# A minibinder for the molybdopterin biosynthesis protein Mog

The target is the bacterial molybdopterin biosynthesis protein Mog.

Target sequence: MTGSHPQSTIPACVITVSDRCWRGEAEDLSGPLAARLLADYGIDASLLLVPDELEAIQEAIVSASKEGARLVFTTGGTGLAPRDVTPEATEALLSTRIHGLEDAMRRAGEGHAPAAALSRGLVGVTSRAPGGVLVVNAPGSSGGVKDAVGVIGPLVAHILDQLAGGDHPR

Starting binder: NVLTYFKIYPAELKNALRFYAYKVEKSKSEEEAIENVEEFIRRAKEILEGFKEDAKKEIKKEMQ

The two are predicted to dock like this:
């Protein structure tokens, strides 16, 4: 069976941002979880791991985009710890933020973890042209990942359709 | 989506290996080191069994 397979998937990259995982001092459980959950929405994610460093995070997002990712989903680095810089790394790459989704992700987390209100994660696109990439910053916890995928997963295809010049309402 | 699963399991195994190697290296006694090795073995078996089960399901689907 060469050549012909069902291919209705959206290419993506899940990037775990964690100093401890990068140093091997913790097992990355959130990245694989995110990729599994995204698969339920027809999203096919590769996995990357980077330290909590602004340039490393930006390089990973840019590299994933160049390799064809339409969604870049980060987990970790969204809190108030001194080395939490994922939002700052991400903001420089976004042309347009989707504030409603940022708020929706926080609200989903607040239902079971009051500290979810402290998340500084962003949601936006690198460009509103057809090649634009959706970037989503999720918290590093498994609960935070579940909340973020639950909010954005149903909408990824619609967002990408709009970037492609569709006039379809959401 | 079979492609995502075949990416996930190797990444999980690599992550587990790195973590448990670190835990063994930082063990404070032979007893603690053995416990960490046993934890790795259980975790690796869990990952590999999950992979085998998903692969069997995908083979069965392709035969339909």
């Amino acid at each position: 069976m060469t050549g012909s397979h069902p291919q209705s998937t959206i290419p993506a990259c899940v990037i775990t941002v964690s100093d401890r995982c990068w140093r091997g001092e913790a097992e990355d459980l959130s990245g694989p979880l995110a990729a599994r959950l995204l698969a339920d929405y027809g999203i096919d994610a590769s996995l990357l791991l980077v330290p909590d460093e602004l340039e490393a995070i930006q390089e990973a997002i840019v590299s994933a985009s160049k390799e064809g990712a339409r969604l870049v989903f980060t987990t970790g680095g969204t809190g108030l710890a001194p080395r939490d810089v994922t939002p700052e790394a991400t903001e420089a790459l976004l042309s347009t933020r989707i504030h409603g989704l940022e708020d929706a992700m926080r609200r989903a987390g607040e239902g079971h973890a009051p500290a979810a209100a402290l998340s500084r994660g962003l949601v936006g696109v690198t460009s509103r042209a057809p090649g634009g990439v959706l970037v989503v910053n999720a918290p590093g916890s498994s609960g935070g990942v579940k909340d973020a995928v639950g909010v954005i997963g149903p909408l990824v295809a619609h967002i990408l359709d709009q970037l492609a010049g569709g006039d379809h309402p959401r | 989506n079979v492609l995502t699963y075949f990416k996930i399991y190797p990444a999980e195994l690599k992550n587990a290996l790195r973590f448990y190697a670190y835990k063994v290296e930082k063990s404070k006694s032979e007893e603690e080191a053995i416990e960490n090795v046993e934890e790795f073995i259980r975790r690796a078996k869990e990952i590999l069994e999950g992979f085998k089960e998903d692969a069997k399901k995908e083979i069965k689907k392709e035969m339909q």

All structures here are computed rather than measured, so read every effect on binding as a prediction.

## Alanines along the binder's first helix

Introduced into the baseline (the best design so far, initially the starting binder), Ala16Gly produces a large loss in predicted binding. Ala16 only grazes target Glu27, and the candidate has no reliable binding pose. Glycine removes the methyl group and makes the backbone more flexible, which may weaken the helix that presents most of the binder's contacts.

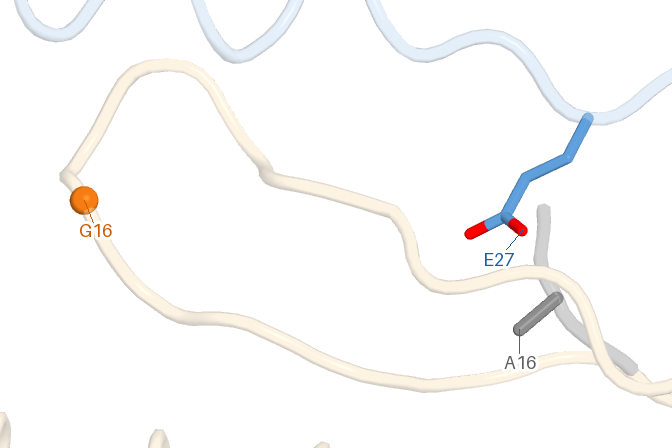
Ala16Gly near target Glu27, overlaid on the baseline pose, with the old side chain gray, the new one orange and target residues blue. In every panel, a dashed line is a polar contact in that particular model; a bond that most other predictions lack is treated as absent in the text.

With Ala16Tyr, the binder is predicted to hold the target far less firmly. The light touch on Glu27 gives way to an uncertain placement of the whole binder. A phenol ring may be too bulky here. Taken with the glycine result, this suggests that the position suits a small side chain that favors a helix.

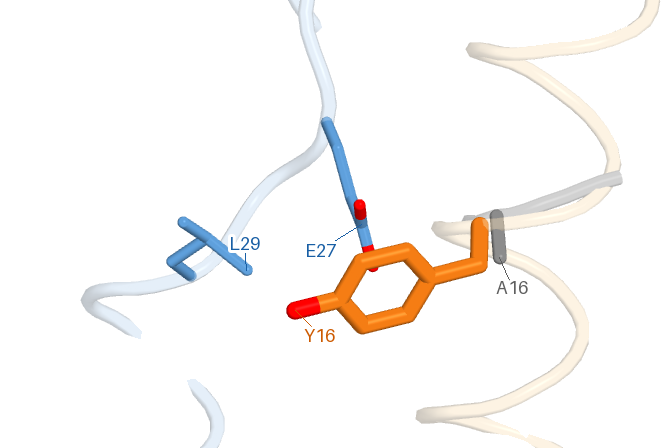
Ala16Tyr overlaid on the baseline pose, with target Glu27 and Leu29.

For Ala11Val, the computed consequence is a large loss in binding. Binder Ala11 brushes Leu47 on a target strand. Valine might seem a natural partner for leucine, but the candidate finds no dependable pose. Valine branches close to the backbone, so it may crowd the contact or sit poorly in the helix.

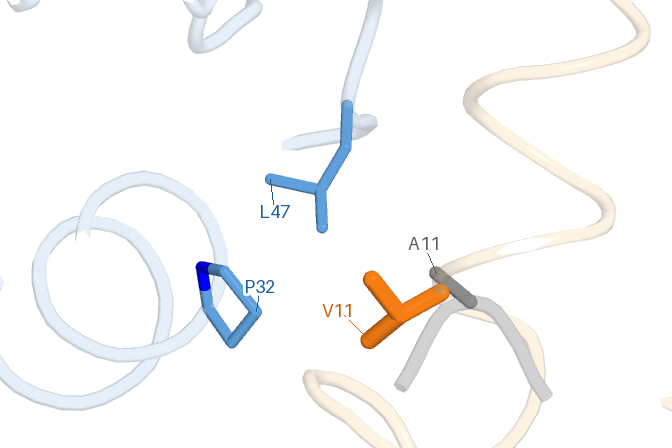
Ala11Val beside target Pro32 and Leu47.

## The N-terminus and the face of the first helix

Asn1Asp + Phe19Tyr produces a steep drop in predicted binding. In the baseline, binder Asn1 scarcely reaches target Thr9, while Phe19 lies against the target loop of Glu25, Ala26 and Glu27. The candidate cannot be placed with confidence. A ring hydroxyl could disturb the fit against that loop, but the new charge at the N-terminus could also be responsible.

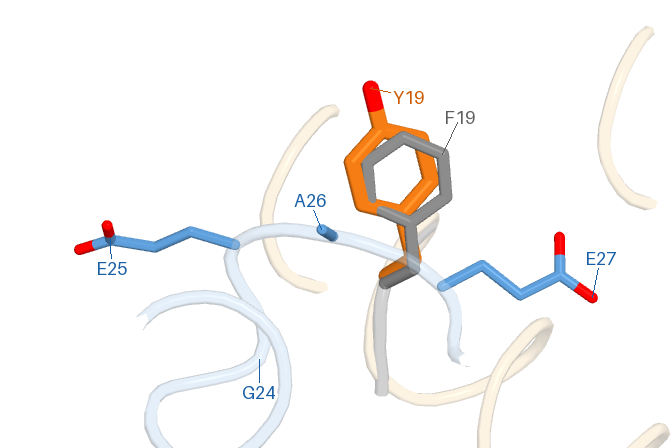
Phe19Tyr overlaid on the baseline pose, with target Gly24, Glu25, Ala26 and Glu27.

With Asn1Thr + Glu12Tyr, the binder is expected to grip the target less firmly. Binder Glu12 rests on Pro32 and forms a salt bridge with Arg36, both in a target helix. Tyrosine cannot keep that charge pair, and the candidate's pose is uncertain. Because the marginal contact at position 1 is altered too, neither swap can be blamed alone.

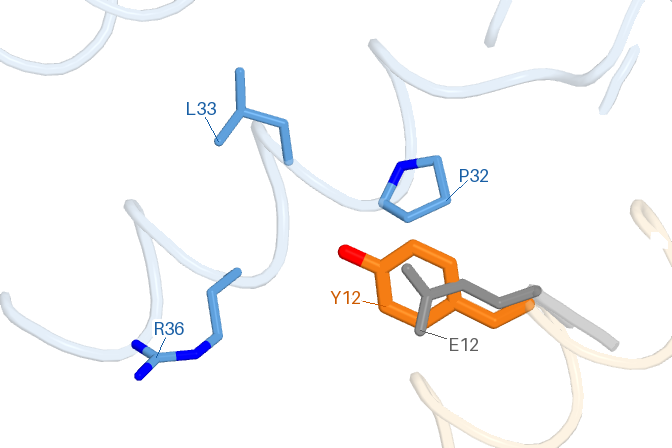
Glu12Tyr with target Pro32, Leu33 and Arg36.

For Glu12Gln, the modeled effect is a loss in binding. Glutamine has nearly the shape of glutamate but lacks its charge, and no trustworthy pose emerges. The salt bridge to target Arg36 therefore seems useful in this baseline, and a neutral side chain of similar size apparently offers nothing to replace it.

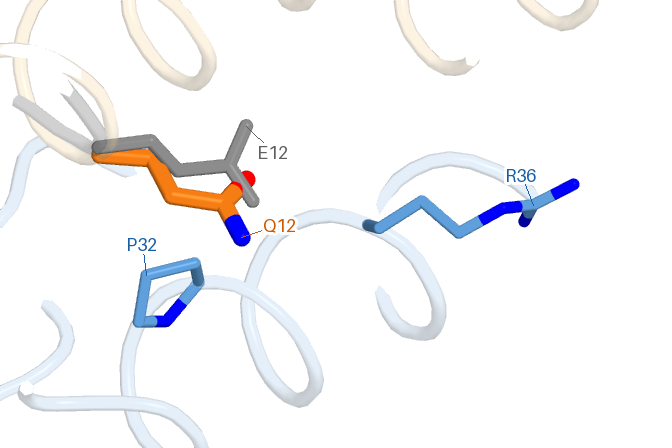
Glu12Gln facing target Pro32 and Arg36.

Placed in the baseline, Lys7Ile lowers predicted binding. Binder Lys7 forms a salt bridge with Asp44 on a target strand. Isoleucine is shorter and nonpolar, and the candidate has no well-defined pose. The likely cost is the loss of a positive partner for the aspartate.

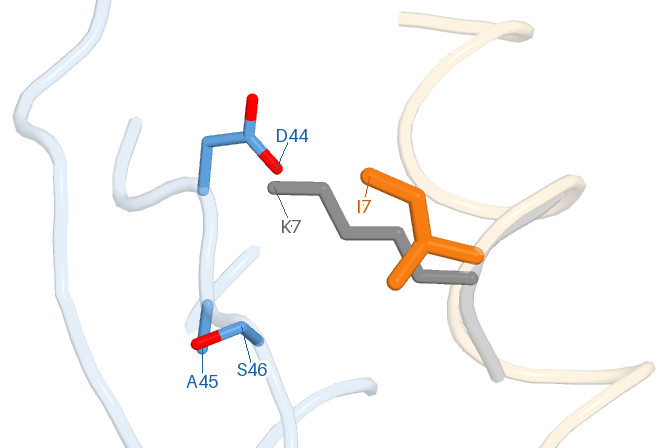
Lys7Ile beside target Asp44, Ala45 and Ser46.

## Around target Glu27 and Pro32

With Arg43Trp, the binder's predicted hold on the target is much weaker. Arg43 reaches from the binder's second helix to form a salt bridge with target Glu27. Tryptophan is large but rigid and uncharged, and the candidate's position on the target is unresolved. Either the missing charge or the bulky ring could account for this.

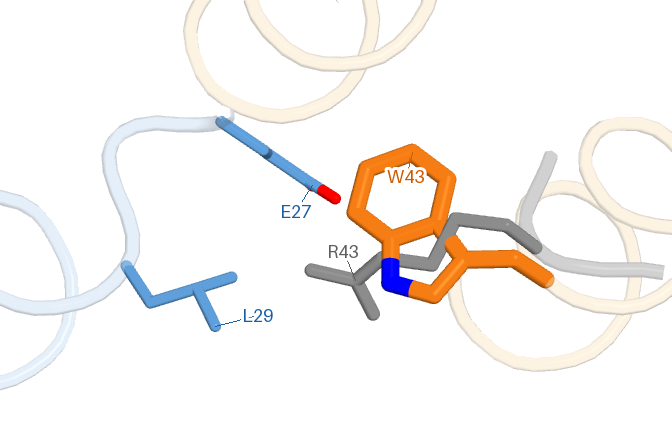
Arg43Trp overlaid on the baseline pose, with target Glu27 and Leu29.

For Arg43Ala, the computed result is a large loss in binding. Alanine gives up the same salt bridge without adding bulk, and again there is no reliable pose. Since large and small neutral residues both fare badly, the simplest inference is that the long, positive side chain matters beside this acidic loop.

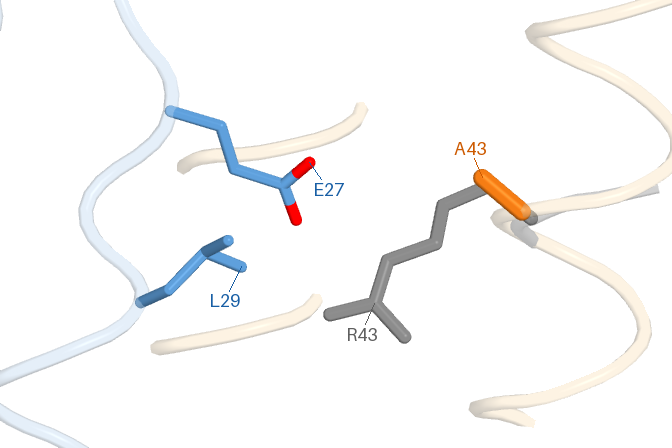
Arg43Ala overlaid on the baseline pose, with target Glu27 and Leu29.

Ile8Ala, introduced into the baseline, sharply reduces predicted binding. Binder Ile8 nestles against Pro32, Ala35 and Arg36 along the target helix, where even the arginine offers a hydrocarbon stem to pack against. The alanine candidate has no convincing pose, probably because a methyl group covers too little of this surface.

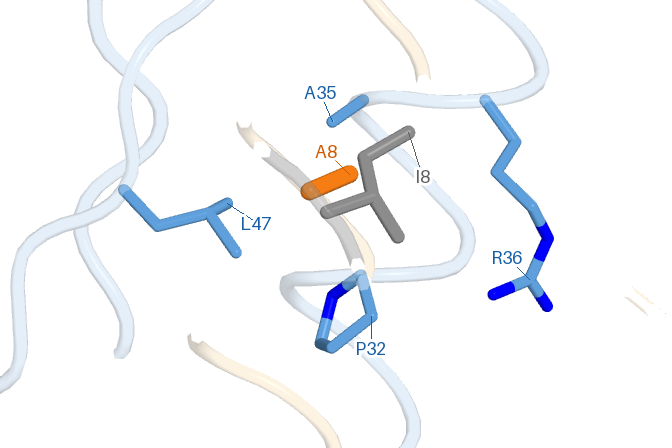
Ile8Ala with target Pro32, Ala35, Arg36 and Leu47.

With Asn15Ser, the binder is predicted to hold the target more firmly. Binder Asn15 makes only glancing contact with target Glu27, Asp28 and Pro32, whereas Ser15 forms a hydrogen bond to the backbone of Asp28. The shorter side chain appears to put its hydroxyl at a suitable distance from the loop, turning loose proximity into a specific interaction. This candidate becomes the baseline.

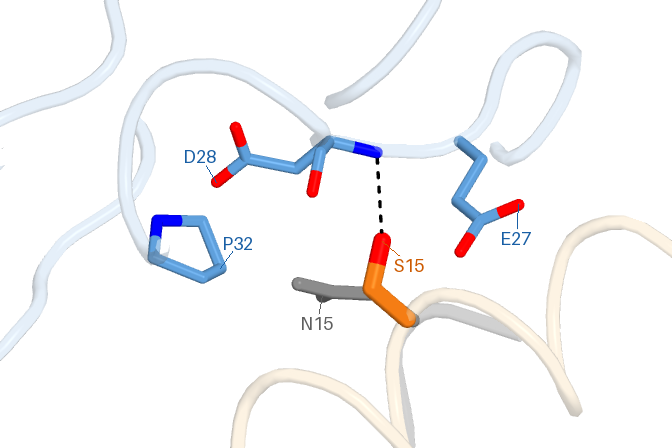
Asn15Ser beside target Glu27, Asp28 and Pro32.

## From target Cys21 to Arg36

For Arg18Ile + Tyr20Lys, the predicted consequence is a large loss in binding. Binder Arg18 donates hydrogen bonds to the backbone of target Cys21 and Trp22 and leans on Gly24, while Tyr20 just skims Glu27. The candidate cannot be docked with confidence. Isoleucine's side chain cannot donate a hydrogen bond, which is a plausible cause, although losing the ring at position 20 may also matter.

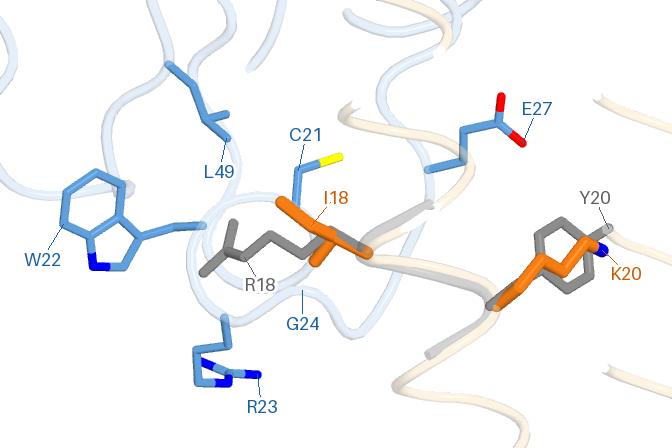
Arg18Ile + Tyr20Lys overlaid on the baseline pose, with target Cys21, Trp22, Arg23, Gly24, Glu27 and Leu49.

Introduced into the Ser15 baseline, Glu12Trp produces a large gain in predicted binding. The salt bridge from position 12 to target Arg36 disappears, but Trp12 still packs against Pro32 and adds a hydrogen bond to Glu27. Elsewhere, binder Tyr5 comes to rest on target Ala39. The indole, with its broad face and NH donor, seems to repay the lost charge in a way that glutamine and tyrosine do not. Those residues were tested without Ser15, however, and tyrosine with a second swap, so the comparison is imperfect. Trp12 joins the baseline.

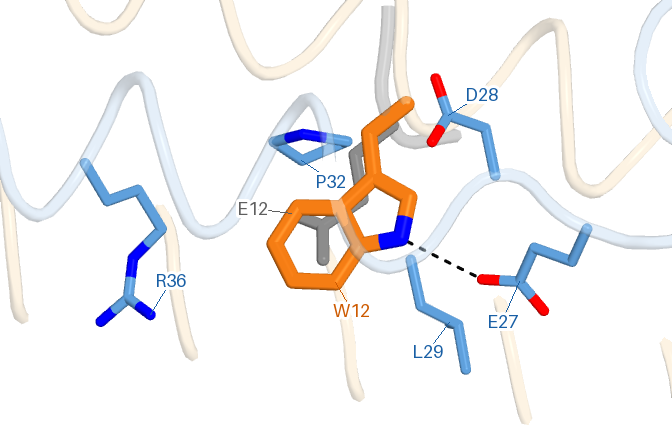
Glu12Trp with target Glu27, Asp28, Leu29, Pro32 and Arg36.

With Tyr22Arg, the binder is expected to hold the target far less firmly. Binder Tyr22 lies against target Glu25. Arginine keeps that contact, touches Gly24 and adds a salt bridge with Glu25, but binder Arg18 loses its hydrogen bond to the backbone of target Cys21. The new charge may displace the nearby Arg18, or the flat ring may simply suit the loop better. An added salt bridge has to be weighed against what changes around it.

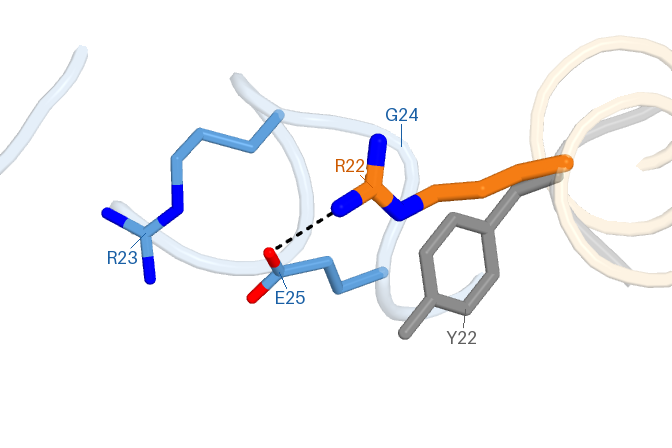
Tyr22Arg beside target Arg23, Gly24 and Glu25.

For Trp12Glu + Ile41Lys, the computed consequence is a gain in binding. The restored Glu12 keeps the contact with target Pro32 and recovers the salt bridge to Arg36, but trades the hydrogen bond to Glu27 for an unfavorable approach between like charges. Binder Tyr9 now packs against Arg36, while binder Asp54 loses its salt bridge to that residue. Position 41, in the second helix, has no persistent target contact as either isoleucine or lysine.

This candidate becomes the baseline. It differs from the earlier Ser15 baseline only by Lys41, so that swap appears to be beneficial, although its contacts do not explain why. Trp12 is not tested alongside Lys41, so the result does not show that glutamate is the better residue at position 12.

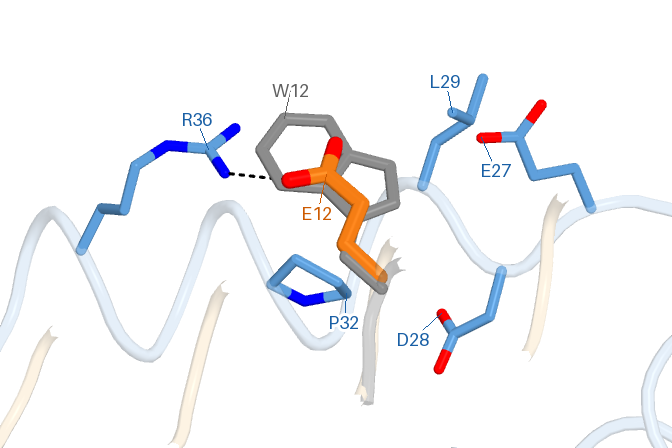
Trp12Glu with target Glu27, Asp28, Leu29, Pro32 and Arg36.

Placed in this baseline, Arg18Lys produces essentially no net change in predicted binding. Arginine hydrogen-bonds to the backbone of target Cys21 and Trp22. Lysine keeps the bond to Trp22, gives up the one to Cys21 and settles against Gly24. A long, positive donor of either kind seems adequate here, and the baseline retains Arg18.

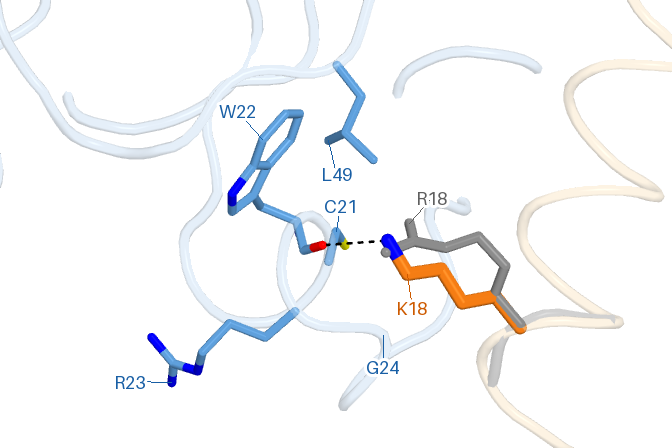
Arg18Lys with target Cys21, Trp22, Arg23, Gly24 and Leu49.

## The complete interface

The best design overall carries Asn15Ser + Ile41Lys. It is predicted to bind far better than the starting binder, and its interface is modeled with confidence.

Final binder: NVLTYFKIYPAELKSALRFYAYKVEKSKSEEEAIENVEEFKRRAKEILEGFKEDAKKEIKKEMQ

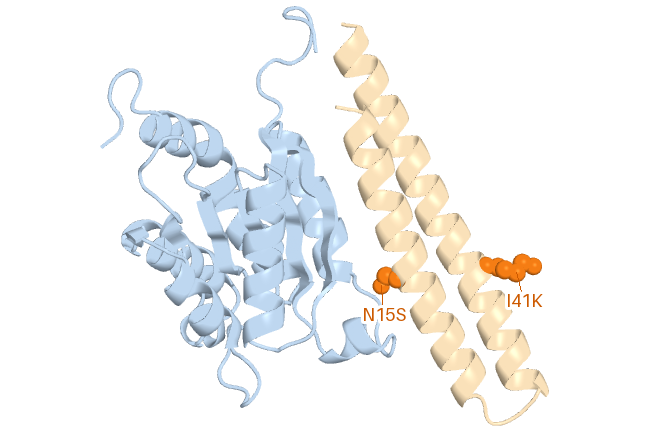
The whole final complex, with the target pale blue, the binder pale orange and the side chains that differ from the start as orange spheres.

The predictions favor a binder whose first helix carries most of the interface. Against the target helix and neighboring Leu47, they favor a substantial hydrophobic residue at position 8, supported by Tyr9 on target Arg36 and a small Ala11. Target Asp44 calls for a positive partner, Lys7, with binder Thr4 adding a hydrogen bond.

Along the acidic target loop, the favored residues are Ser15 to bond with the backbone of Asp28, a small Ala16, aromatic Phe19 and Tyr22 for packing, and Arg43 from the second helix to pair with Glu27. Position 18 accepts arginine or lysine as a donor to the target backbone around Trp22. Position 12 can cover target Pro32 either as glutamate paired with Arg36 or as tryptophan bonded to Glu27. Lys41 is favored despite lying outside the steady contacts.

The predictions argue against removing the positive charge at 7 or 43, trimming Ile8 to alanine, and placing valine at 11, glutamine at 12, glycine or tyrosine at 16, or arginine at 22.